Engineer: The target is a bacterial RNA methyltransferase, possibly just one domain of it. The binder is a nanobody, numbered sequentially rather than by an antibody scheme.

Target: MPYDPGLAERLGAVVSRKSGMVEKKMFGGIGWMLNGNMCVGVYKDFLIIRVGEKKSASLSDEDGVRPMDITGKPMKGWLMVSPDGYEEDKALKNFGKAAVDFVKTLPEKE

Starting binder: QVQLQESGGGLVQPGGSLRLSCAASGFTFGNFWMNWVRQAPGEGREWVSSIDPDSDYIYYADSVKGRFTIARDNVKNTLYLLMDSLKSDDTAVYYCARTGFDLEREEFYFASWGQGTQVTVSS

Structure prediction before any mutation:
């Protein structure tokens, strides 16, 4: 498995009930798209969240949180969270909610 | 122009060892997550191992854990795969690839590939 199936199962349980949420498997990871926009995902054992620039700044000091920089440079509005940051179910739910709250404001994609 | 050049493959007996190298140029190697991926004859590509820019996060496929070691040298812009206790099932072309995220499609992919180096494990 190129990504942590336990995290993927936990994350799906947090976000799958949201109307418009669709799971998308991809090489090296898995993502959940809300109305066509990527919302949350798993890459290896990192949680990926799209929370916008404002929320990214407020979450940056949380345990295990770092910029999403897989592309060779930080992606503004995106964060990666290591296992230490999402170990507790409460924390995982809060990260998931933060991403849903942001992405639901984005224009729908086809 | 991004270039990745694998080397170090060859023919080995079961239980043998090889060290693969991947020379990188045309991009800031030290900023990227790097990967080894292999493809056996008639099979799809199989992810083998990944390493982050600082070598703080290292991952292996279950099939190679305990036998393979990924490493990088960001001064020499080189990725390595140390392969021990080789089995016939390890026979494949081995590619190094950098991780990418396609912002338009919003999905992870392997952004660049080398030409591969052949590893053959035969008794």
């Amino acid at each position: 498995m190129p990504y942590d199936p336990g995290l993927a199962e936990r994350l799906g349980a947090v976000v799958s009930r949201k109307s418009g949420m669709v799971e998308k498997k991809m090489f090296g990871g898995i993502g959940w798209m809300l109305n066509g926009n990527m919302c949350v995902g798993v890459y290896k054992d990192f949680l990926i969240i799209r929370v916008g620039e404002k929320k990214s700044a407020s979450l940056s000091d949380e345990d295990g949180v770092r910029p999403m920089d897989i592309t060779g440079k930080p992606m503004k509005g995106w964060l990666m969270v290591s296992p230490d940051g999402y170990e507790e179910d409460k924390a995982l739910k809060n990260f998931g909610k933060a991403a849903v709250d942001f992405v639901k404001t984005l224009p729908e994609k086809e | 122009q991004v270039q990745l050049q694998e080397s170090g493959g060859g023919l080995v007996q079961p239980g043998g060892s090889l060290r693969l190298s991947c020379a990188a140029s045309g991009f800031t190697f030290g900023n990227f997550w790097m990967n080894w991926v292999r493809q056996a004859p008639g099979e799809g590509r199989e992810w083998v191992s990944s390493i982050d820019p600082d070598s703080d996060y290292i991952y292996y496929a279950d099939s190679v854990k305990g036998r393979f070691t990924i490493a990088r040298d960001n001064v020499k812009n080189t990725l390595y795969l140390l392969m021990d206790s080789l089995k016939s099932d390890d026979t494949a072309v081995y590619y190094c690839a950098r991780t990418g995220f396609d912002l338009e499609r919003e999905e992870f992919y392997f952004a660049s590939w080398g030409q591969g180096t052949q590893v053959t494990v035969s008794s």

What is the site like?

Analyst: Its strands and loops present methionines and aromatic rings alongside charged residues. Every structure here is modeled, and every binding outcome is a prediction drawn from it, not a measurement. Each round makes substitutions in the parent, the best binder so far.

Engineer: CDR2's Tyr59 lies against target Lys44 and hydrogen-bonds to target Asp45. Does Tyr59 to Gln push predicted affinity up or down?

Analyst: Sharply down. No reliable bound arrangement emerges, which suggests the ring helps seat the binder.

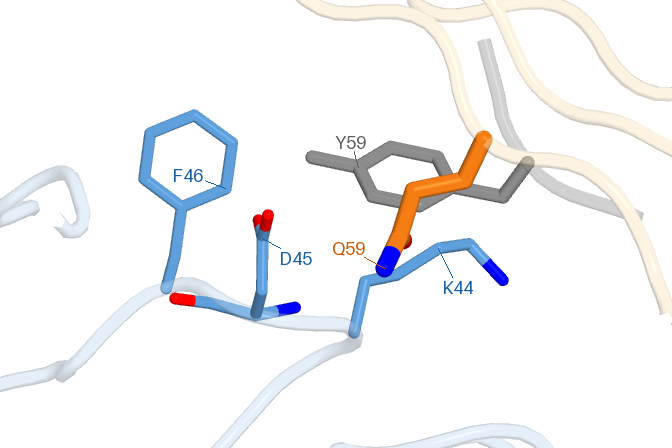
Tyr59 to Gln, with the old side chain gray, the new one orange, and target Lys44, Asp45 and Phe46 blue. Here and below, any dashes link polar atoms that lie close in one sampled model; the text counts only contacts that most of the models share.

Engineer: Evaluate Tyr59 to Lys with Arg105 to Ser, where the arginine only grazes target Lys24: better, worse or equivalent?

Analyst: Predicted to be much worse, again with no dependable placement. Losing the tyrosine may be explanation enough.

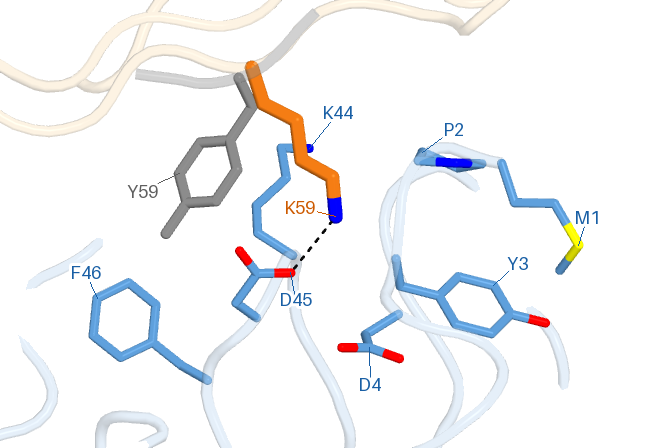
Tyr59 to Lys near target Lys44, Asp45 and Phe46.

Engineer: Ser50 hydrogen-bonds to target Lys44, while CDR3's Thr99 bonds to target Tyr43 and touches Ile70. What happens with Ser50 to Thr plus Thr99 to Asp?

Analyst: Predicted binding goes up, making this the parent. Asp99 keeps the same partners, Thr50 rests against Lys44, and framework Arg45 gains target Phe27. These contacts don't reveal which substitution helps.

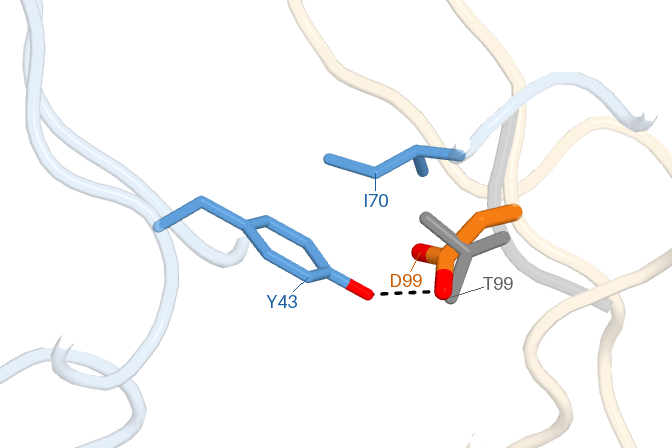
Thr99 to Asp beside target Tyr43 and Ile70.

Engineer: At those same contacts, where does Thr50 to Ser with Asp99 to Ile land relative to the new parent?

Analyst: Far below it, as modeled. Ile99 touches target Tyr43 and Ile70 but cannot make the hydrogen bond, and Ser50 hardly reaches the target. Either loss could matter.

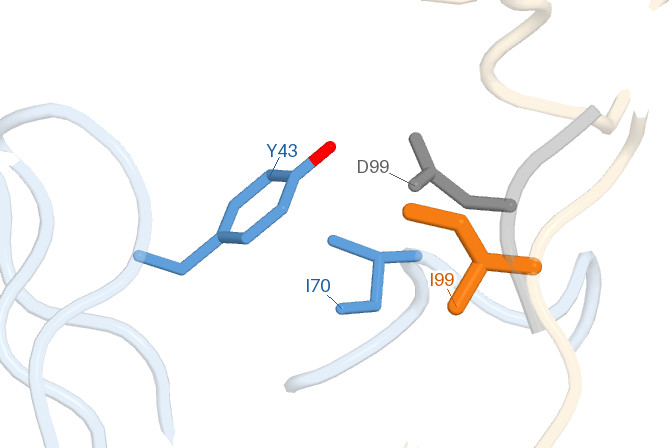
Asp99 to Ile beside target Tyr43 and Ile70.

Engineer: Tyr57 leans on target Phe46, and Glu107 touches target Met26 and salt-bridges to Lys24. Would Tyr57 to Leu with Glu107 to Leu improve the binder?

Analyst: Probably not; the prediction is worse. Both leucines keep their neighbors, but the salt bridge goes, as does binder Arg105's backbone bond to Lys24. Nonpolar contact alone seems insufficient.

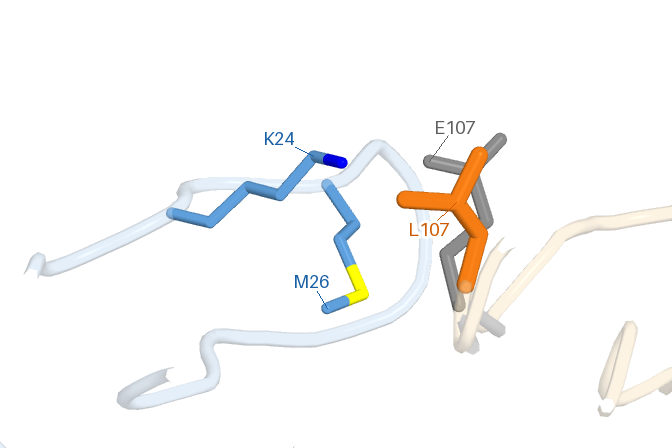
Glu107 to Leu beside target Lys24 and Met26.

Engineer: Is Asp99 to Met alone, replacing the partner of target Tyr43, an upgrade or a downgrade?

Analyst: A large predicted downgrade. Met99 touches only target Ile70, and binder Phe108 loses target Met26 and Tyr43. The longer chain probably disturbs the loop besides forfeiting the hydrogen bond.

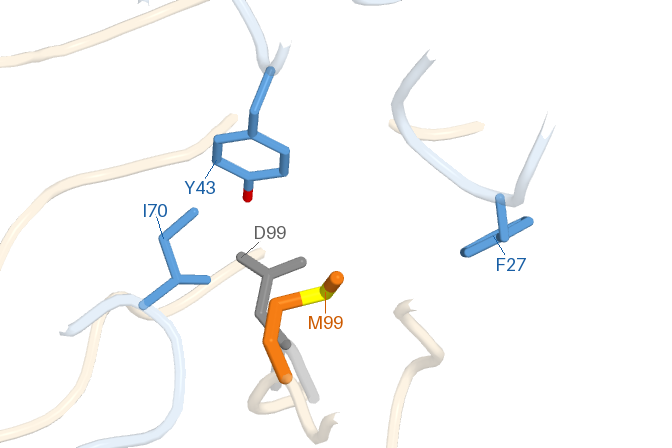
Asp99 to Met among target Phe27, Tyr43 and Ile70.

Engineer: CDR1's Phe32 rests on target Thr71 and Gly72. Which way does Phe32 to Asn move affinity?

Analyst: Up, by prediction, and it becomes the parent. Asn32 hydrogen-bonds to the Thr71 backbone, and Thr50 gains a bond to target Lys44. A small amide plausibly suits exposed backbone better than a ring does.

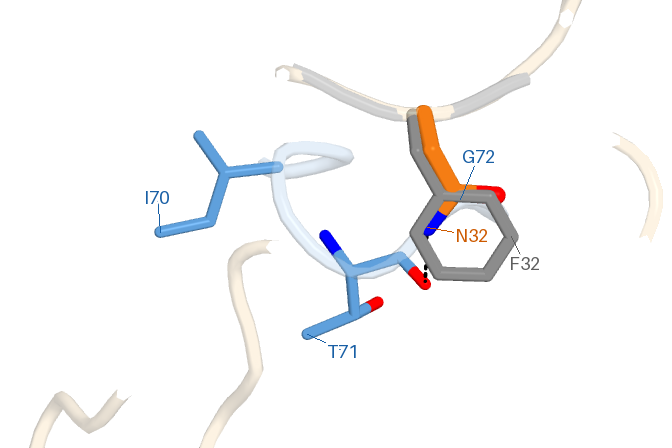
Phe32 to Asn beside target Ile70, Thr71 and Gly72.

Engineer: Asn31 touches target Gly72, and Asp99 still bonds to target Tyr43. How do you rate Asn31 to Arg with Asp99 to Ile?

Analyst: A worse binder in the model. Arg31 keeps Gly72, but Ile99 trades Tyr43 for target Ile70, so the missing hydrogen bond is again a suspect.

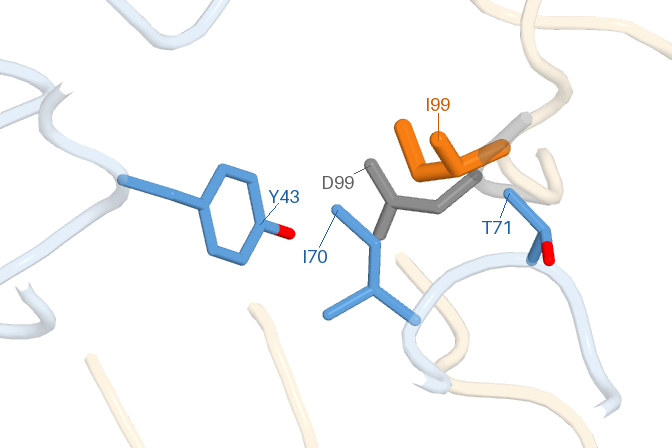
Asp99 to Ile near target Tyr43, Ile70 and Thr71.

Engineer: Phe108 nestles among target Met26, Met38, Tyr43, Ile48, Met68 and Ile70. What happens with Phe108 to Pro?

Analyst: Binding is expected to fall steeply. Proline retains only Met26 and Tyr43, probably leaving this hydrophobic hollow underfilled and constraining the loop.

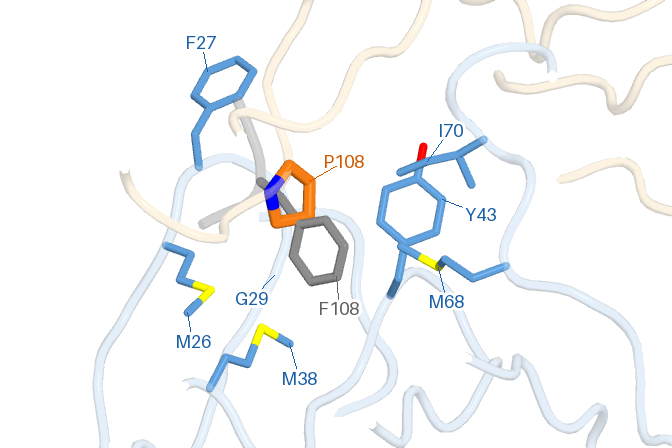
Phe108 to Pro among target Met26, Met38, Tyr43, Met68 and Ile70.

Engineer: Glu106 bonds to the backbone of target Met38 and salt-bridges to target Arg50 and Lys109. Where does Glu106 to Asp land?

Analyst: Above the parent in the predictions, so it takes over. Asp106 preserves those interactions, and binder Leu103 adds a backbone bond to Lys109. The shorter acid may draw the loop closer.

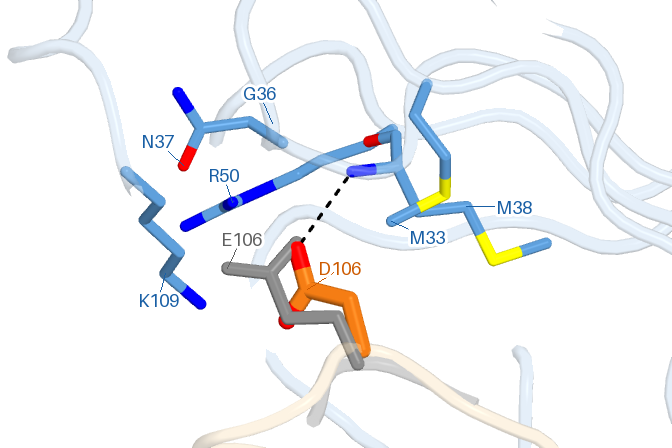
Glu106 to Asp beside target Met38, Arg50 and Lys109.

Engineer: Glu104 just brushes target Lys109. Would Glu104 to Tyr help?

Analyst: Probably not; computed binding looks unchanged, and the parent stays. Tyr104 bonds to Lys109 through its backbone, while Asn32 loses its bond to target Thr71. The side chain here seems to matter little.

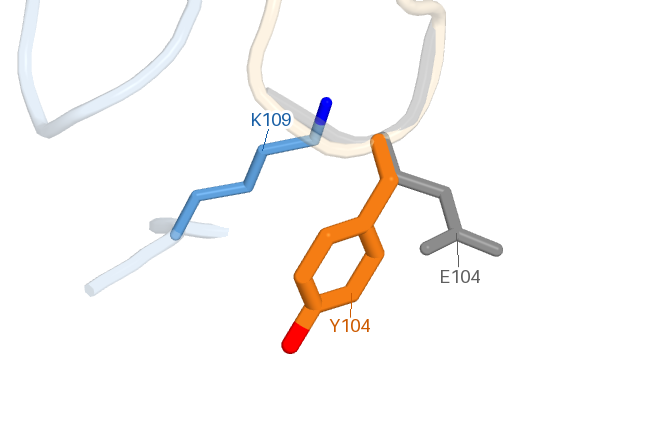
Glu104 to Tyr near target Lys109.

Engineer: Phe101 covers target Met38, Met75 and Trp78, and Asp106 holds its two salt bridges. Is Phe101 to Leu with Asp106 to Gly an upgrade or a downgrade?

Analyst: A major downgrade, as predicted. Leu101 misses Trp78, and Gly106 surrenders both bridges and the Met38 backbone bond. Lost packing and lost charge may both contribute.

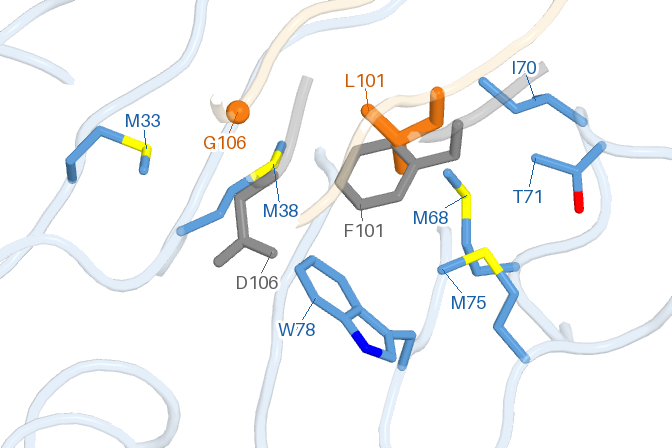
Phe101 to Leu and Asp106 to Gly near target Met38, Met75 and Trp78.

Engineer: Thr50 bonds to target Lys44, and Glu107 pairs with target Lys24. Does Thr50 to Val plus Glu107 to Lys raise or lower affinity?

Analyst: It lowers modeled affinity greatly. Val50 touches Lys44 with no hydroxyl to offer, and Lys107 keeps only target Met26. Repulsion from Lys24 may add to the cost.

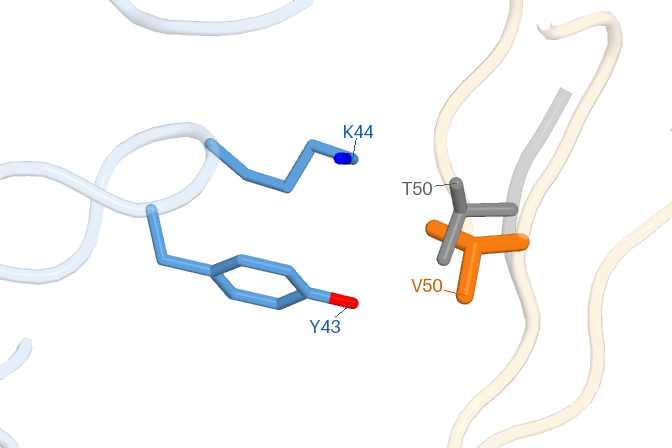
Thr50 to Val beside target Tyr43 and Lys44.

Engineer: Asn35 scarcely meets target Tyr43 and Lys44, whereas Tyr59 engages target Lys44 and Asp45. Evaluate Asn35 to Asp with Tyr59 to Val.

Analyst: A worse binder, by prediction. Asp35 gains a salt bridge to Lys44, but Val59 makes no lasting contact. The gain apparently cannot repay the tyrosine's loss.

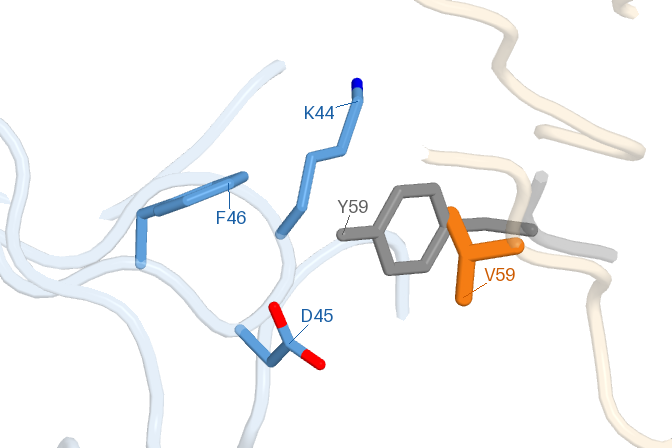
Tyr59 to Val near target Lys44, Asp45 and Phe46.

Engineer: What happens with Asp99 to Thr, restoring the starting residue opposite target Tyr43?

Analyst: Predicted binding drops a long way. Thr99 keeps the hydrogen bond and adds target Ile70, so local contacts don't explain it. Elsewhere, Asp106 loses target Arg50, and framework Val37 and Arg45 lose target Phe27, hinting at a wider shift.

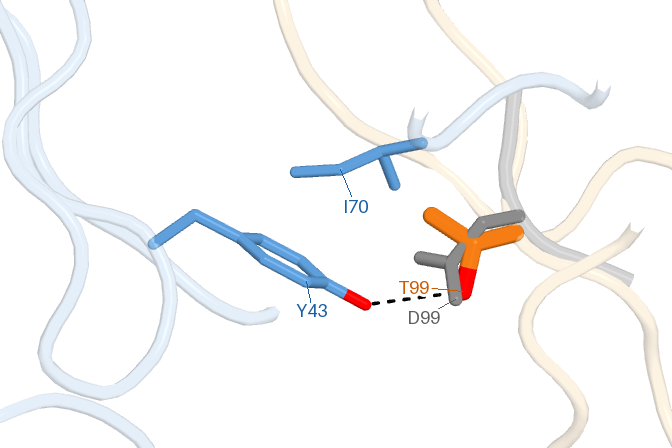
Asp99 to Thr beside target Tyr43 and Ile70.

Engineer: Where does Thr50 to Tyr land, changing the residue bonded to target Lys44?

Analyst: Below the parent, as computed. Tyr50 touches Lys44 without bonding, and binder Trp47 and Tyr59 lose that lysine. The ring probably crowds them.

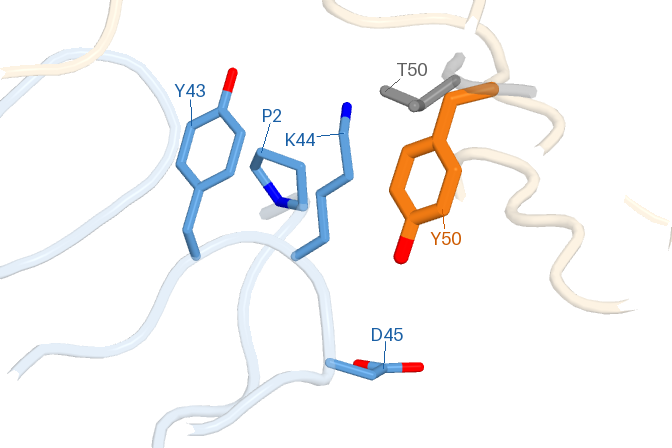
Thr50 to Tyr near target Tyr43, Lys44 and Asp45.

Engineer: Would Tyr57 to Ile, at the contact with target Phe46, make the binder better?

Analyst: Probably not; it models worse. Ile57 still meets Phe46, but Thr50's bond to target Lys44 disappears. Ring against ring may position CDR2 better.

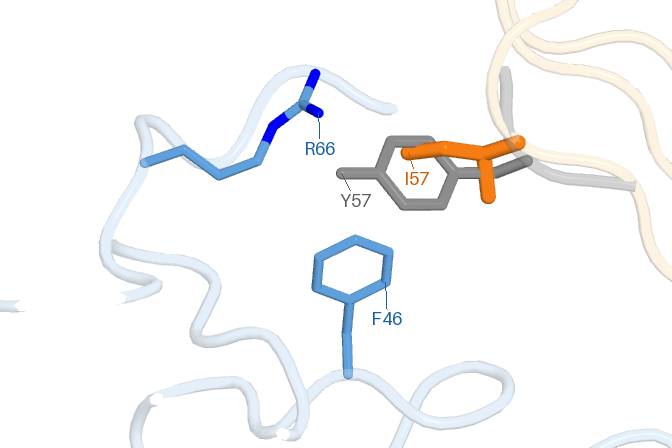
Tyr57 to Ile near target Phe46 and Arg66.

Engineer: With Asn31 on target Gly72 and Tyr57 on target Phe46, is Asn31 to Gln plus Tyr57 to Asp an upgrade or a downgrade?

Analyst: A severe predicted downgrade, although both contacts persist and Asp57 adds a salt bridge to target Arg66. An acid may be a poor neighbor for Phe46, but the substitutions can't be separated.

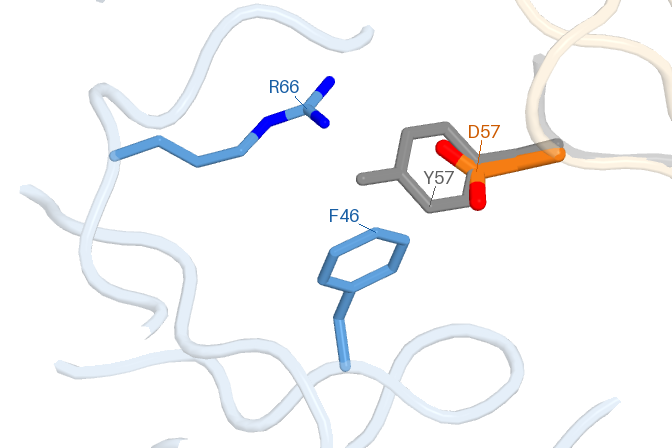
Tyr57 to Asp near target Phe46 and Arg66.

Engineer: Which design is best overall?

Analyst: The one carrying Phe32 to Asn, Ser50 to Thr, Thr99 to Asp and Glu106 to Asp. It is predicted to bind far better than the start, with a confidently modeled interface.

Its sequence: QVQLQESGGGLVQPGGSLRLSCAASGFTFGNNWMNWVRQAPGEGREWVSTIDPDSDYIYYADSVKGRFTIARDNVKNTLYLLMDSLKSDDTAVYYCARDGFDLERDEFYFASWGQGTQVTVSS

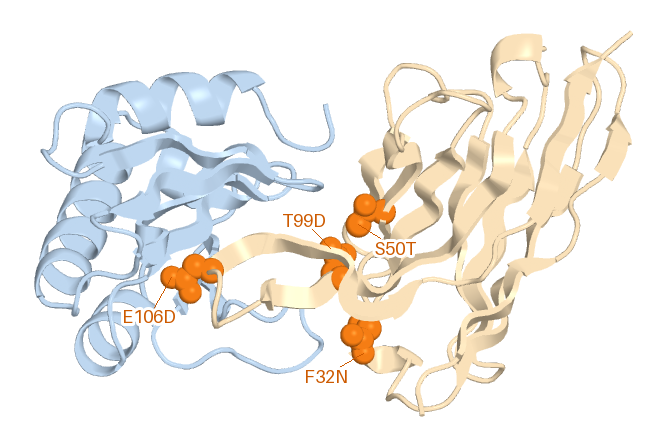
The final complex, with the target pale blue, the binder pale orange and the substituted side chains as orange spheres.

Engineer: What does this target want from a binder?

Analyst: The predictions favor aromatic packing: binder Phe108 in the hydrophobic hollow, Tyr57 on target Phe46, Tyr59 along target Lys44 and Asp45, and probably Phe101 by target Trp78. They also favor short polar side chains: Asn32 at the target's Thr71 backbone, Thr50 at its Lys44, Asp99 at its Tyr43, and Asp106 at its Arg50 and Lys109. Binder Glu107 looks worth keeping opposite target Lys24, though it changes only in paired substitutions.

They disfavor shrinking those rings, putting a bulky residue at binder position 50, and replacing Asp99 with a hydrophobic residue or even threonine. A new salt bridge is no guarantee either, since designs that gain one while giving up a tyrosine are still predicted to bind worse.